Side-chain edits to a nanobody directed at a PilZ domain-containing protein

The target is a PilZ domain-containing protein from uncultured Oscillibacter sp.

Target sequence: MQMKERRKHSRITVNERAWIYHFEESASPSNLEDCLIVDISESGACIQCATCHQEGQPIAFTCQEIMENGLRPVVGVVMWSRRHAEGCWRHGIQFLGLSTQMLRRIQDQVIRAAGKGPGPDGK

Starting nanobody, numbered sequentially like the target: EVQLVESGGGLVQPGGSLRLSCAASGRTSSIRFAGWFRQAPGQEREFVALILFSTGRTDYSDSAKGRFTISRDNAKNTVYLQMNSLKPEDTGVYFCAAAVKGRRPQVYWGQGTQVTVSS

A model of the two together, with the target as the first chain:
Amino acid sequence: MQMKERRKHSRITVNERAWIYHFEESASPSNLEDCLIVDISESGACIQCATCHQEGQPIAFTCQEIMENGLRPVVGVVMWSRRHAEGCWRHGIQFLGLSTQMLRRIQDQVIRAAGKGPGPDGK
Amino acid sequence: EVQLVESGGGLVQPGGSLRLSCAASGRTSSIRFAGWFRQAPGQEREFVALILFSTGRTDYSDSAKGRFTISRDNAKNTVYLQMNSLKPEDTGVYFCAAAVKGRRPQVYWGQGTQVTVSS
């Protein structure tokens, strides 16, 4: 296998709208919590929302690109939680149980949605 | 600190059923959730099912929904995966994982149990 520039993927700032599924409530869409995917990498993401999710809890989130492509919400574990500002918490998420290909597809879709946005020829 | 041992895998015909067990030992009272993941040859592990220990709530992958049931027996410290209507694409090594409460979250994995669905 040849050496590749892909030895690591840094976190990419995306600031993309997303929704958290609360495992302790109904899984219906009416129980989703608004959040922001602040950044994303091959192994995790930083998720910002009004609720403090405790370290060690499972978390699942989705966004429009994930839903439109028929993909399941991303499942992970909360590795850290920090207050970012008044009424605003950020969470470090380690992804669980997704294939490398699936993780890459989700990343590419979220990055594309976050406003790389050129349609034909840069629009 | 937490040890997980899977069992119940085997060879089964398409349409058949298997029940996997994940026996937990050690500091099991600190487990926040447990789940099942599977890995086919040449692929990464993928999520199958999880269960929250606080509420008993469950979640499933699309491929598992309707066919698999995750459950828990607190008295035996055991998490189960009942797999029905098995298909060849369900073939793989099934791993149990548990996320443990602490100063830093830790995830423990079992050794895996092989499930082979073949005629």
């Amino acid at each position: 296998m040849q050496m590749k520039e892909r030895r690591k993927h840094s976190r990419i700032t995306v600031n993309e709208r997303a929704w958290i599924y609360h495992f302790e409530e109904s899984a219906s869409p009416s129980n989703l919590e608004d959040c922001l995917i602040v950044d994303i990498s091959e192994s995790g993401a930083c998720i910002q929302c009004a609720t403090c999710h405790q370290e060690g809890q499972p978390i699942a989130f989705t966004c429009q690109e994930i839903m439109e492509n028929g993909l399941r919400p991303v499942v992970g574990v909360v590795m850290w939680s920090r207050r970012h500002a008044e009424g605003c918490w950020r969470h470090g998420i380690q992804f669980l149980g997704l294939s490398t290909q699936m993780l890459r597809r989700i990343q590419d879709q979220v990055i594309r949605a976050a406003g790389k946005g050129p349609g034909p020829d840069g629009k | 600190e937490v040890q997980l041992v899977e069992s119940g895998g085997g060879l089964v015909q398409p349409g058949g059923s298997l029940r996997l067990s994940c026996a937990a030992s050690g500091r099991t009272s600190s487990i926040r959730f447990a789940g099942w993941f599977r890995q086919a040859p040449g692929q990464e592990r993928e999520f199958v099912a999880l269960i929250l220990f606080s509420t008993g709530r469950t979640d499933y992958s699309d491929s598992a929904k309707g066919r698999f049931t995750i459950s828990r027996d607190n008295a035996k410290n055991t998490v189960y995966l009942q797999m029905n209507s098995l298909k060849p694409e369900d073939t793989g090594v099934y791993f149990c994982a548990a996320a443990v409460k602490g100063r830093r979250p830790q995830v423990y994995w079992g050794q895996g149990t092989q499930v082979t669905v073949s005629s």

All structures and binding effects described here are computational predictions, not measurements.

1. The first candidate, P105A, is predicted to bind more strongly than the starting design. In the binder's CDR3, proline lies against the target's E55, G56 and M79; alanine keeps E55 and M79 but releases G56. Binder K101 reaches target E55, while binder R32 loses a hydrogen bond to target Q54. These exchanges offer no clear explanation for the gain. The candidate becomes the incumbent, the best design so far and the basis for further edits.

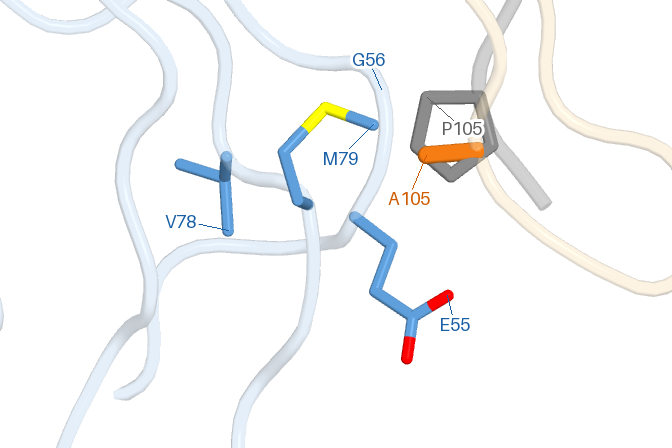
P105A beside target E55, G56 and M79, with the old side chain in gray, the new one in orange and target residues in blue. Only one of the repeated predictions is pictured each time, with dashes for its possible hydrogen bonds; the text counts only contacts that most of the models share.

2. Modelling places V107W far below the incumbent. The CDR3 valine rests on a hydrophobic patch formed by target V77 and L96, and with tryptophan no reliable binding arrangement emerges. The indole is also largely nonpolar, so the probable difficulty is its bulk in a space suited to valine.

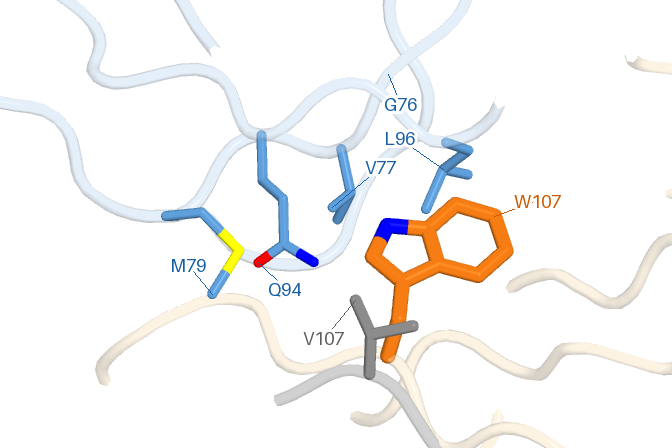
V107W laid onto the earlier design's pose, near target V77, M79, Q94 and L96.

3. The predicted effect of F33S is much weaker binding. The CDR1 phenylalanine spans target Q57, P58, V77 and L96, and the serine variant cannot be positioned with confidence. A small polar side chain presumably leaves this mostly hydrophobic surface uncovered.

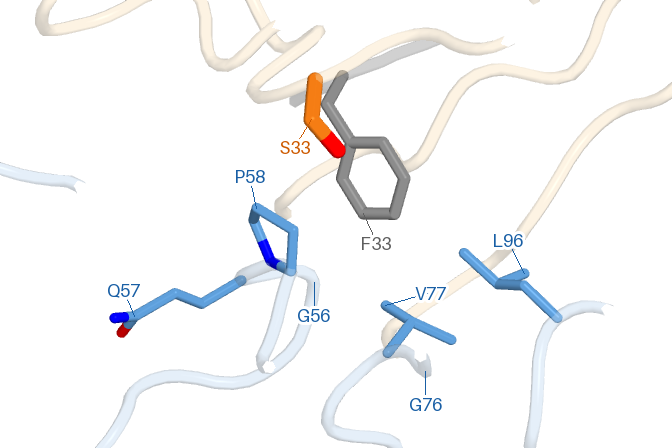
F33S with target Q57, P58, V77 and L96.

4. For R32L/F33K/L50M, the predicted consequence for complex formation is a large loss. In the incumbent, R32 of CDR1 touches target G56, F33 covers the patch around P58 and V77, and L50 of CDR2 meets target F23. The candidate has no dependable pose. Placing a charged lysine on a hydrophobic patch is a plausible cause, although the accompanying edits may share responsibility.

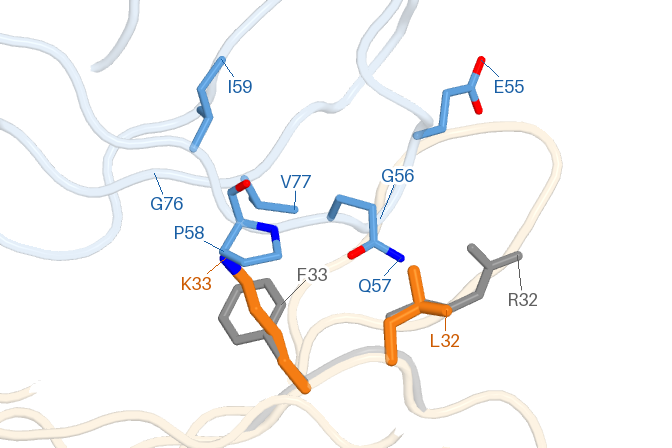
F33K and R32L laid onto the earlier design's pose, near target G56, Q57, P58 and V77.

5. The affinity of the A99Q variant is estimated to be far lower than the incumbent's. This CDR3 alanine sits against target V77, and with glutamine the model finds no convincing complex. Burying an amide beside valine, which has no side-chain group to hydrogen-bond with it, is probably costly.

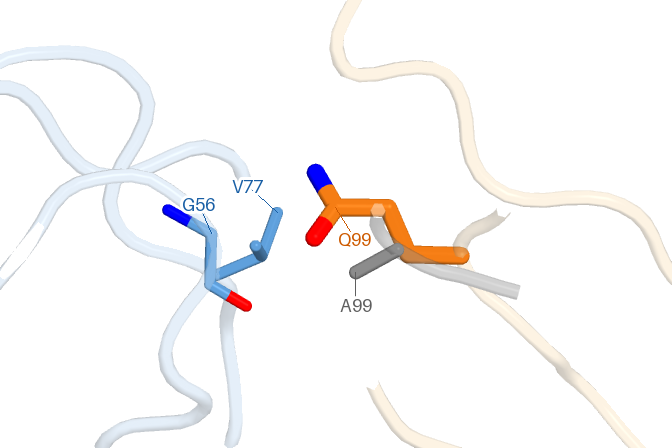
A99Q beside target G56 and V77.

6. According to the model, L50Y probably lowers affinity sharply. Leucine makes a nonpolar contact with the ring of target F23, whereas the placement of the tyrosine variant is uncertain. The larger ring, its hydroxyl or both may be hard to accommodate there. The incumbent still carries only P105A.

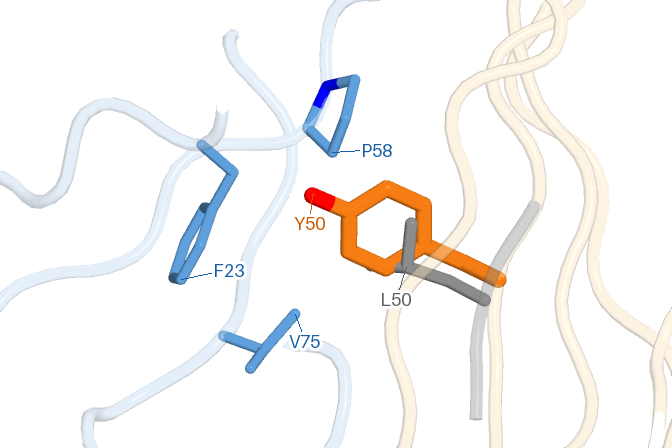
L50Y with target F23, P58 and V75.

7. The candidate F33W/L52F/A99V is predicted to bind more strongly than the incumbent. W33 keeps the phenylalanine's contacts with target P58, V77 and L96, gives up Q57, and hydrogen-bonds to the backbone of G56, presumably through the indole NH that phenylalanine lacks. In CDR2, L52 touches only target P58 in the incumbent, while F52 also reaches F23 and E24. V99 adds target G56 to the alanine's contact with V77. Each edit enlarges a side chain while keeping it hydrophobic, which suggests a fuller fit, but none can be credited alone. All three are carried forward.

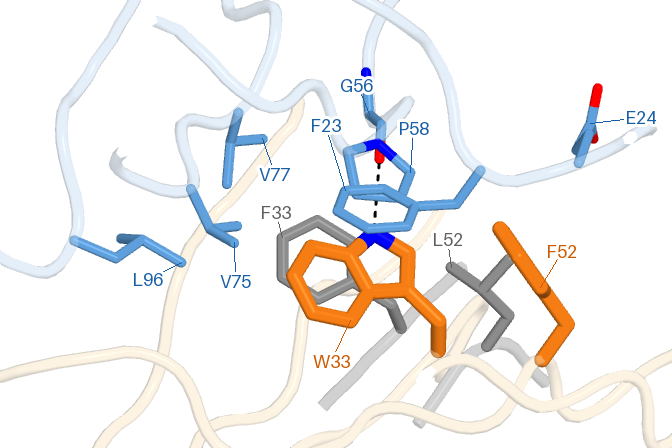
F33W and L52F with target F23, E24, G56, P58, V77 and L96.

8. Modelling places the reversion A105P about level with the incumbent. Alanine now touches only target M79, and proline adds E55 and G56. Binder R32 regains its hydrogen bond to target Q54, while binder V107 loses target V77. The earlier advantage of alanine over proline thus appears to depend on the surrounding residues. A105 is retained.

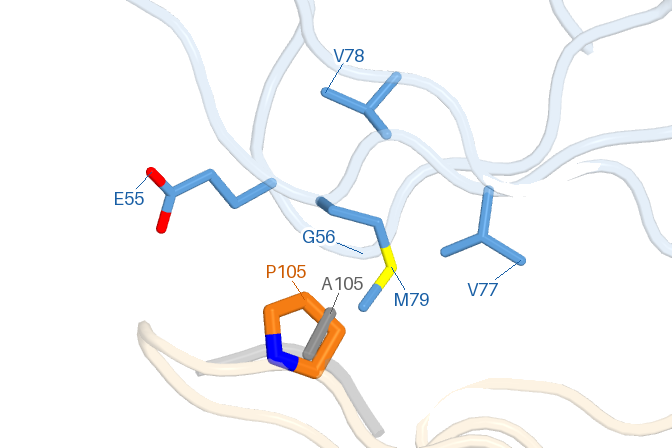
A105P beside target E55, G56 and M79.

9. W33S is expected to weaken binding greatly. Serine removes the ring system that covers target P58, V77 and L96 and bonds to the G56 backbone, and no trustworthy pose remains. The agreement with F33S suggests that the edits gained since then cannot compensate for a small residue here.

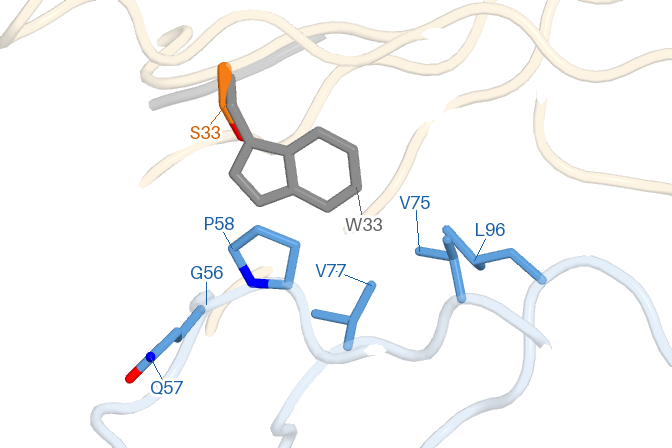
W33S laid onto the earlier design's pose, near target G56, P58, V77 and L96.

10. For W33L, the computed consequence is likewise a large loss, with the binder's position unresolved. Leucine is hydrophobic but offers neither the indole's broad face nor its hydrogen bond. Since phenylalanine supports a complex without that bond, the requirement over target P58, V77 and L96 seems to be a large, flat ring.

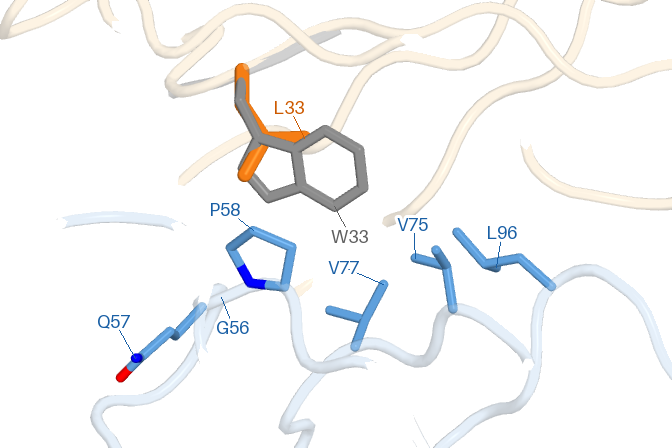
W33L laid onto the earlier design's pose, near target G56, P58, V77 and L96.

11. The affinity of R32K/L50V/R57F is estimated to be far below the incumbent's. Binder R32 hydrogen-bonds to the backbone of target E55 and lies along G56 and Q57. L50 touches target F23 and P58, and R57 of CDR2 lies against target E24 and E25, bonding to the E24 backbone. The candidate yields no credible arrangement. Losing both guanidinium groups beside acidic loops could matter, as could shortening the leucine, and these effects cannot be separated.

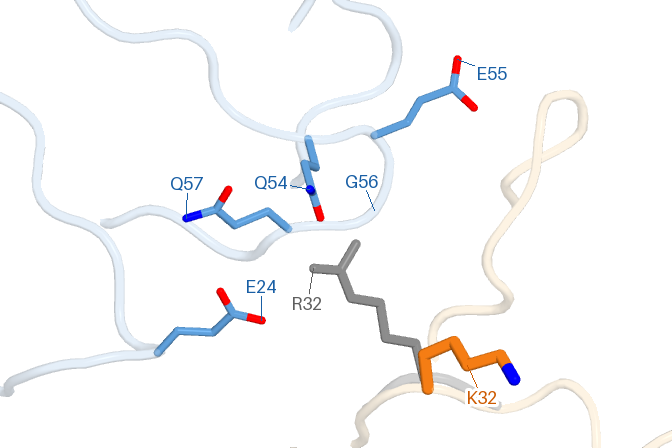
R32K laid onto the earlier design's pose, near target Q54, E55, G56 and Q57.

12. In the model, R32N/A34M/V99L probably lowers affinity. N32 only grazes target G56, losing the arginine's contact with Q57 and its bond to the E55 backbone. Binder position 34 makes no persistent contact as either residue, and L99 meets target G56 and V77 just as valine does. Binder K101 and A105 gain hydrogen bonds to target E55, while V107 leaves target V77. The shorter residue at 32, crowding by leucine or an internal effect of methionine could each explain the decline.

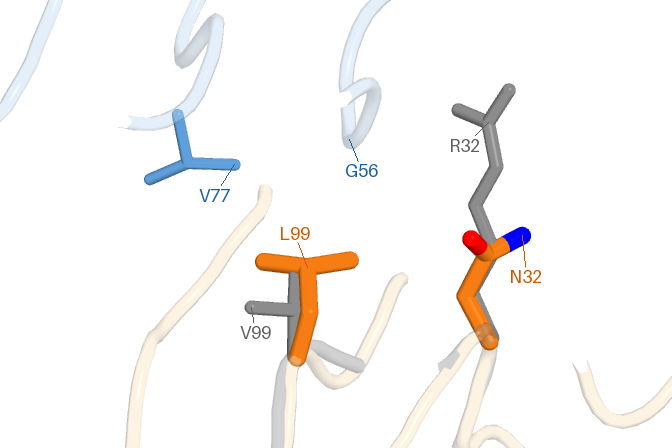
R32N and V99L near target G56 and V77, with the old binder laid onto the new pose.

13. The candidate L50N/R57F/R104T is predicted to bind far more weakly than the incumbent, and it adopts a different pose. N50 no longer engages target F23 and P58. F57 touches target R72 instead of the arginine's partners, E24 and E25. In CDR3, T104 loses the arginine's marginal contact with target E55. A polar residue at 50 and an uncharged one at 57 plausibly loosen CDR2 from its site, though neither is tested alone.

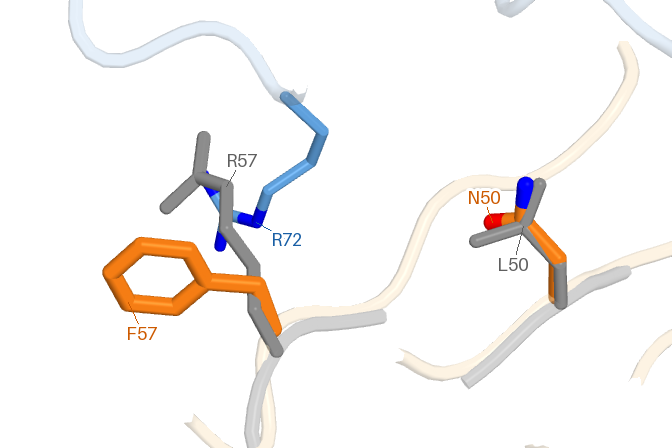
R57F and L50N with target R72, the old binder laid onto the new pose.

14. Modelling places A105V above the incumbent. Valine extends the alanine's contact with target M79 to E55 and G56, and binder K101 forms a salt bridge with E55. Meanwhile, binder R32 leaves target G56 and Q57, and R57 leaves E25. Proline reaches the same target residues without a gain, so coverage alone is an insufficient explanation; valine may also let CDR3 settle in a way that favors the salt bridge. V105 is carried forward.

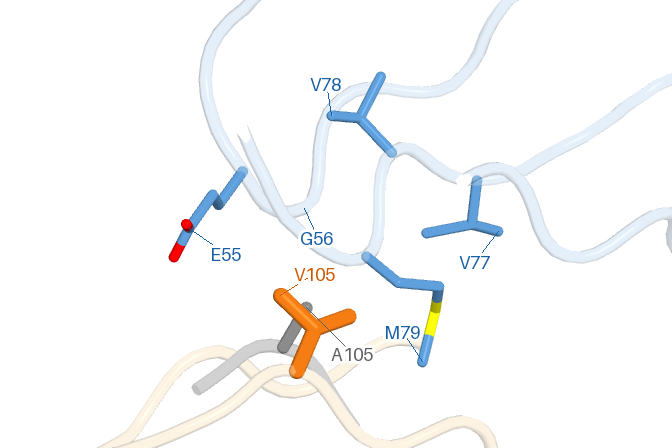
A105V beside target E55, G56 and M79.

15. V100S is expected to make binding neither stronger nor weaker. Although its CDR3 neighbors V99 and K101 both touch the target, position 100 has no lasting contact as valine or serine, which probably explains the tolerance. The incumbent keeps V100.

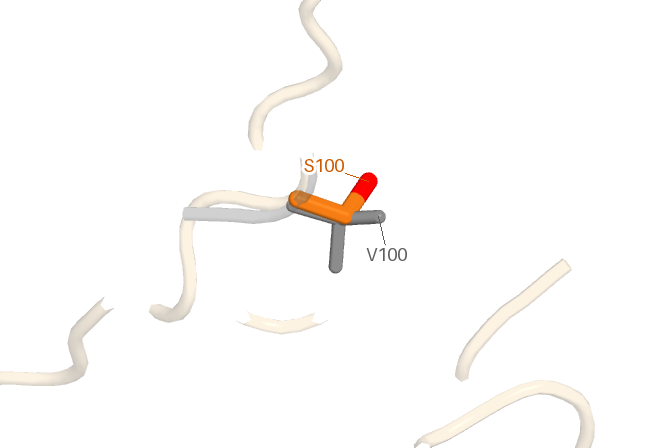
V100S, with no target residue close enough to be drawn.

16. For L50F/T55L/D59R, all in CDR2, the predicted consequence is a loss. F50 keeps target F23 and P58 and adds V75, while position 55 stays clear of the target. R59 trades the aspartate's contact with target F23 for a hydrogen bond to the E24 backbone. In the framework, R45 bonds to the backbone of target L96 and E46 pairs with target R72, but E44 loses its hydrogen bonds to target S99 and its contact with M102. The binder may shift, so that the new contacts come at the expense of better ones.

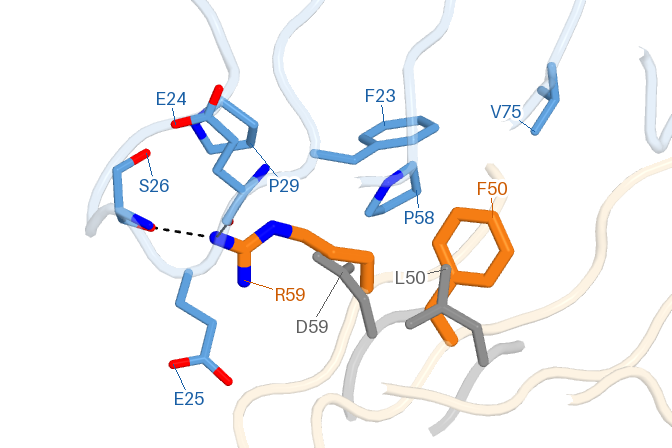
D59R and L50F with target F23, E24, P58 and V75.

17. The affinity of L50M/F52L/K101R is estimated to be lower than the incumbent's. M50 preserves the contacts with target F23 and P58, and R101 preserves the salt bridge to target E55. L52 still touches target E24 and P58 but loses F23. That missing ring-to-ring contact is the most visible explanation, although the edit is not isolated. The incumbent stands.

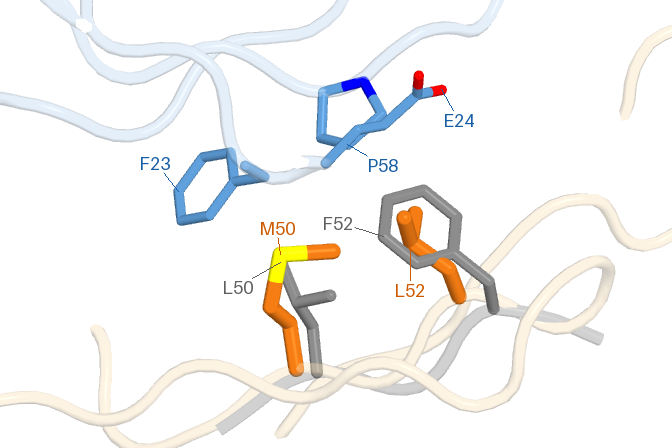
L50M and F52L with target F23, E24 and P58.

The best design overall is candidate 14, which carries F33W/L52F/A99V/P105V relative to the start. It is predicted to bind far more strongly than the starting nanobody, and its interface is modelled with confidence.

Final sequence: EVQLVESGGGLVQPGGSLRLSCAASGRTSSIRWAGWFRQAPGQEREFVALIFFSTGRTDYSDSAKGRFTISRDNAKNTVYLQMNSLKPEDTGVYFCAAVVKGRRVQVYWGQGTQVTVSS

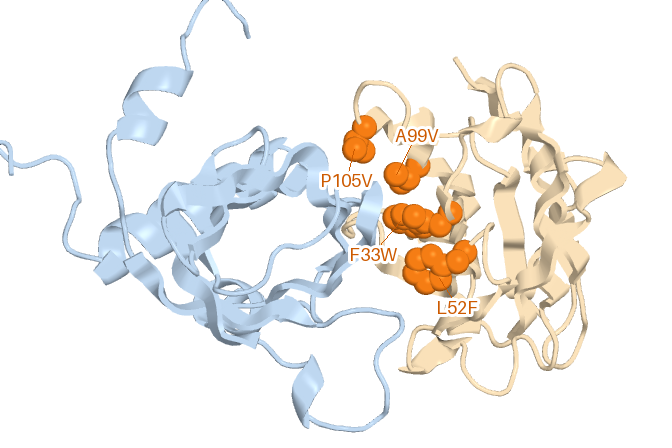
The final complex, with the target in pale blue, the binder in pale orange and side chains that differ from the start as orange spheres.

For this target, the predictions favor close hydrophobic coverage of the strand residues P58, V75 and V77 and the loop residues F23 and L96. Binder position 33 needs an aromatic ring, with tryptophan also able to bond to the target's G56 backbone. Compact nonpolar residues suit CDR3: valine at 99 against target G56 and V77, at 105 against M79, and at 107 against L96. Around target F23 and P58, the favored pairing is leucine at 50 with phenylalanine at 52, although most of the evidence there comes from combined edits.

The binder's framework completes the modelled surface, with F37, F47 and W109 together covering target V75, L96 and F23. Polar interactions flank this core: binder E44 bonds to target S99, the R45 backbone bonds to that of target G97, and K101 pairs with target E55. Every candidate replacing binder R32 or R57 ranks lower, but always with other edits present, so keeping these arginines is only a precaution.

The predictions disfavor serine or leucine at binder position 33, glutamine at 99, tyrosine at 50 and tryptophan at 107, each of which is enough alone to leave the complex without a reliable pose. Position 100, away from the target, accepts serine with no predicted benefit or cost.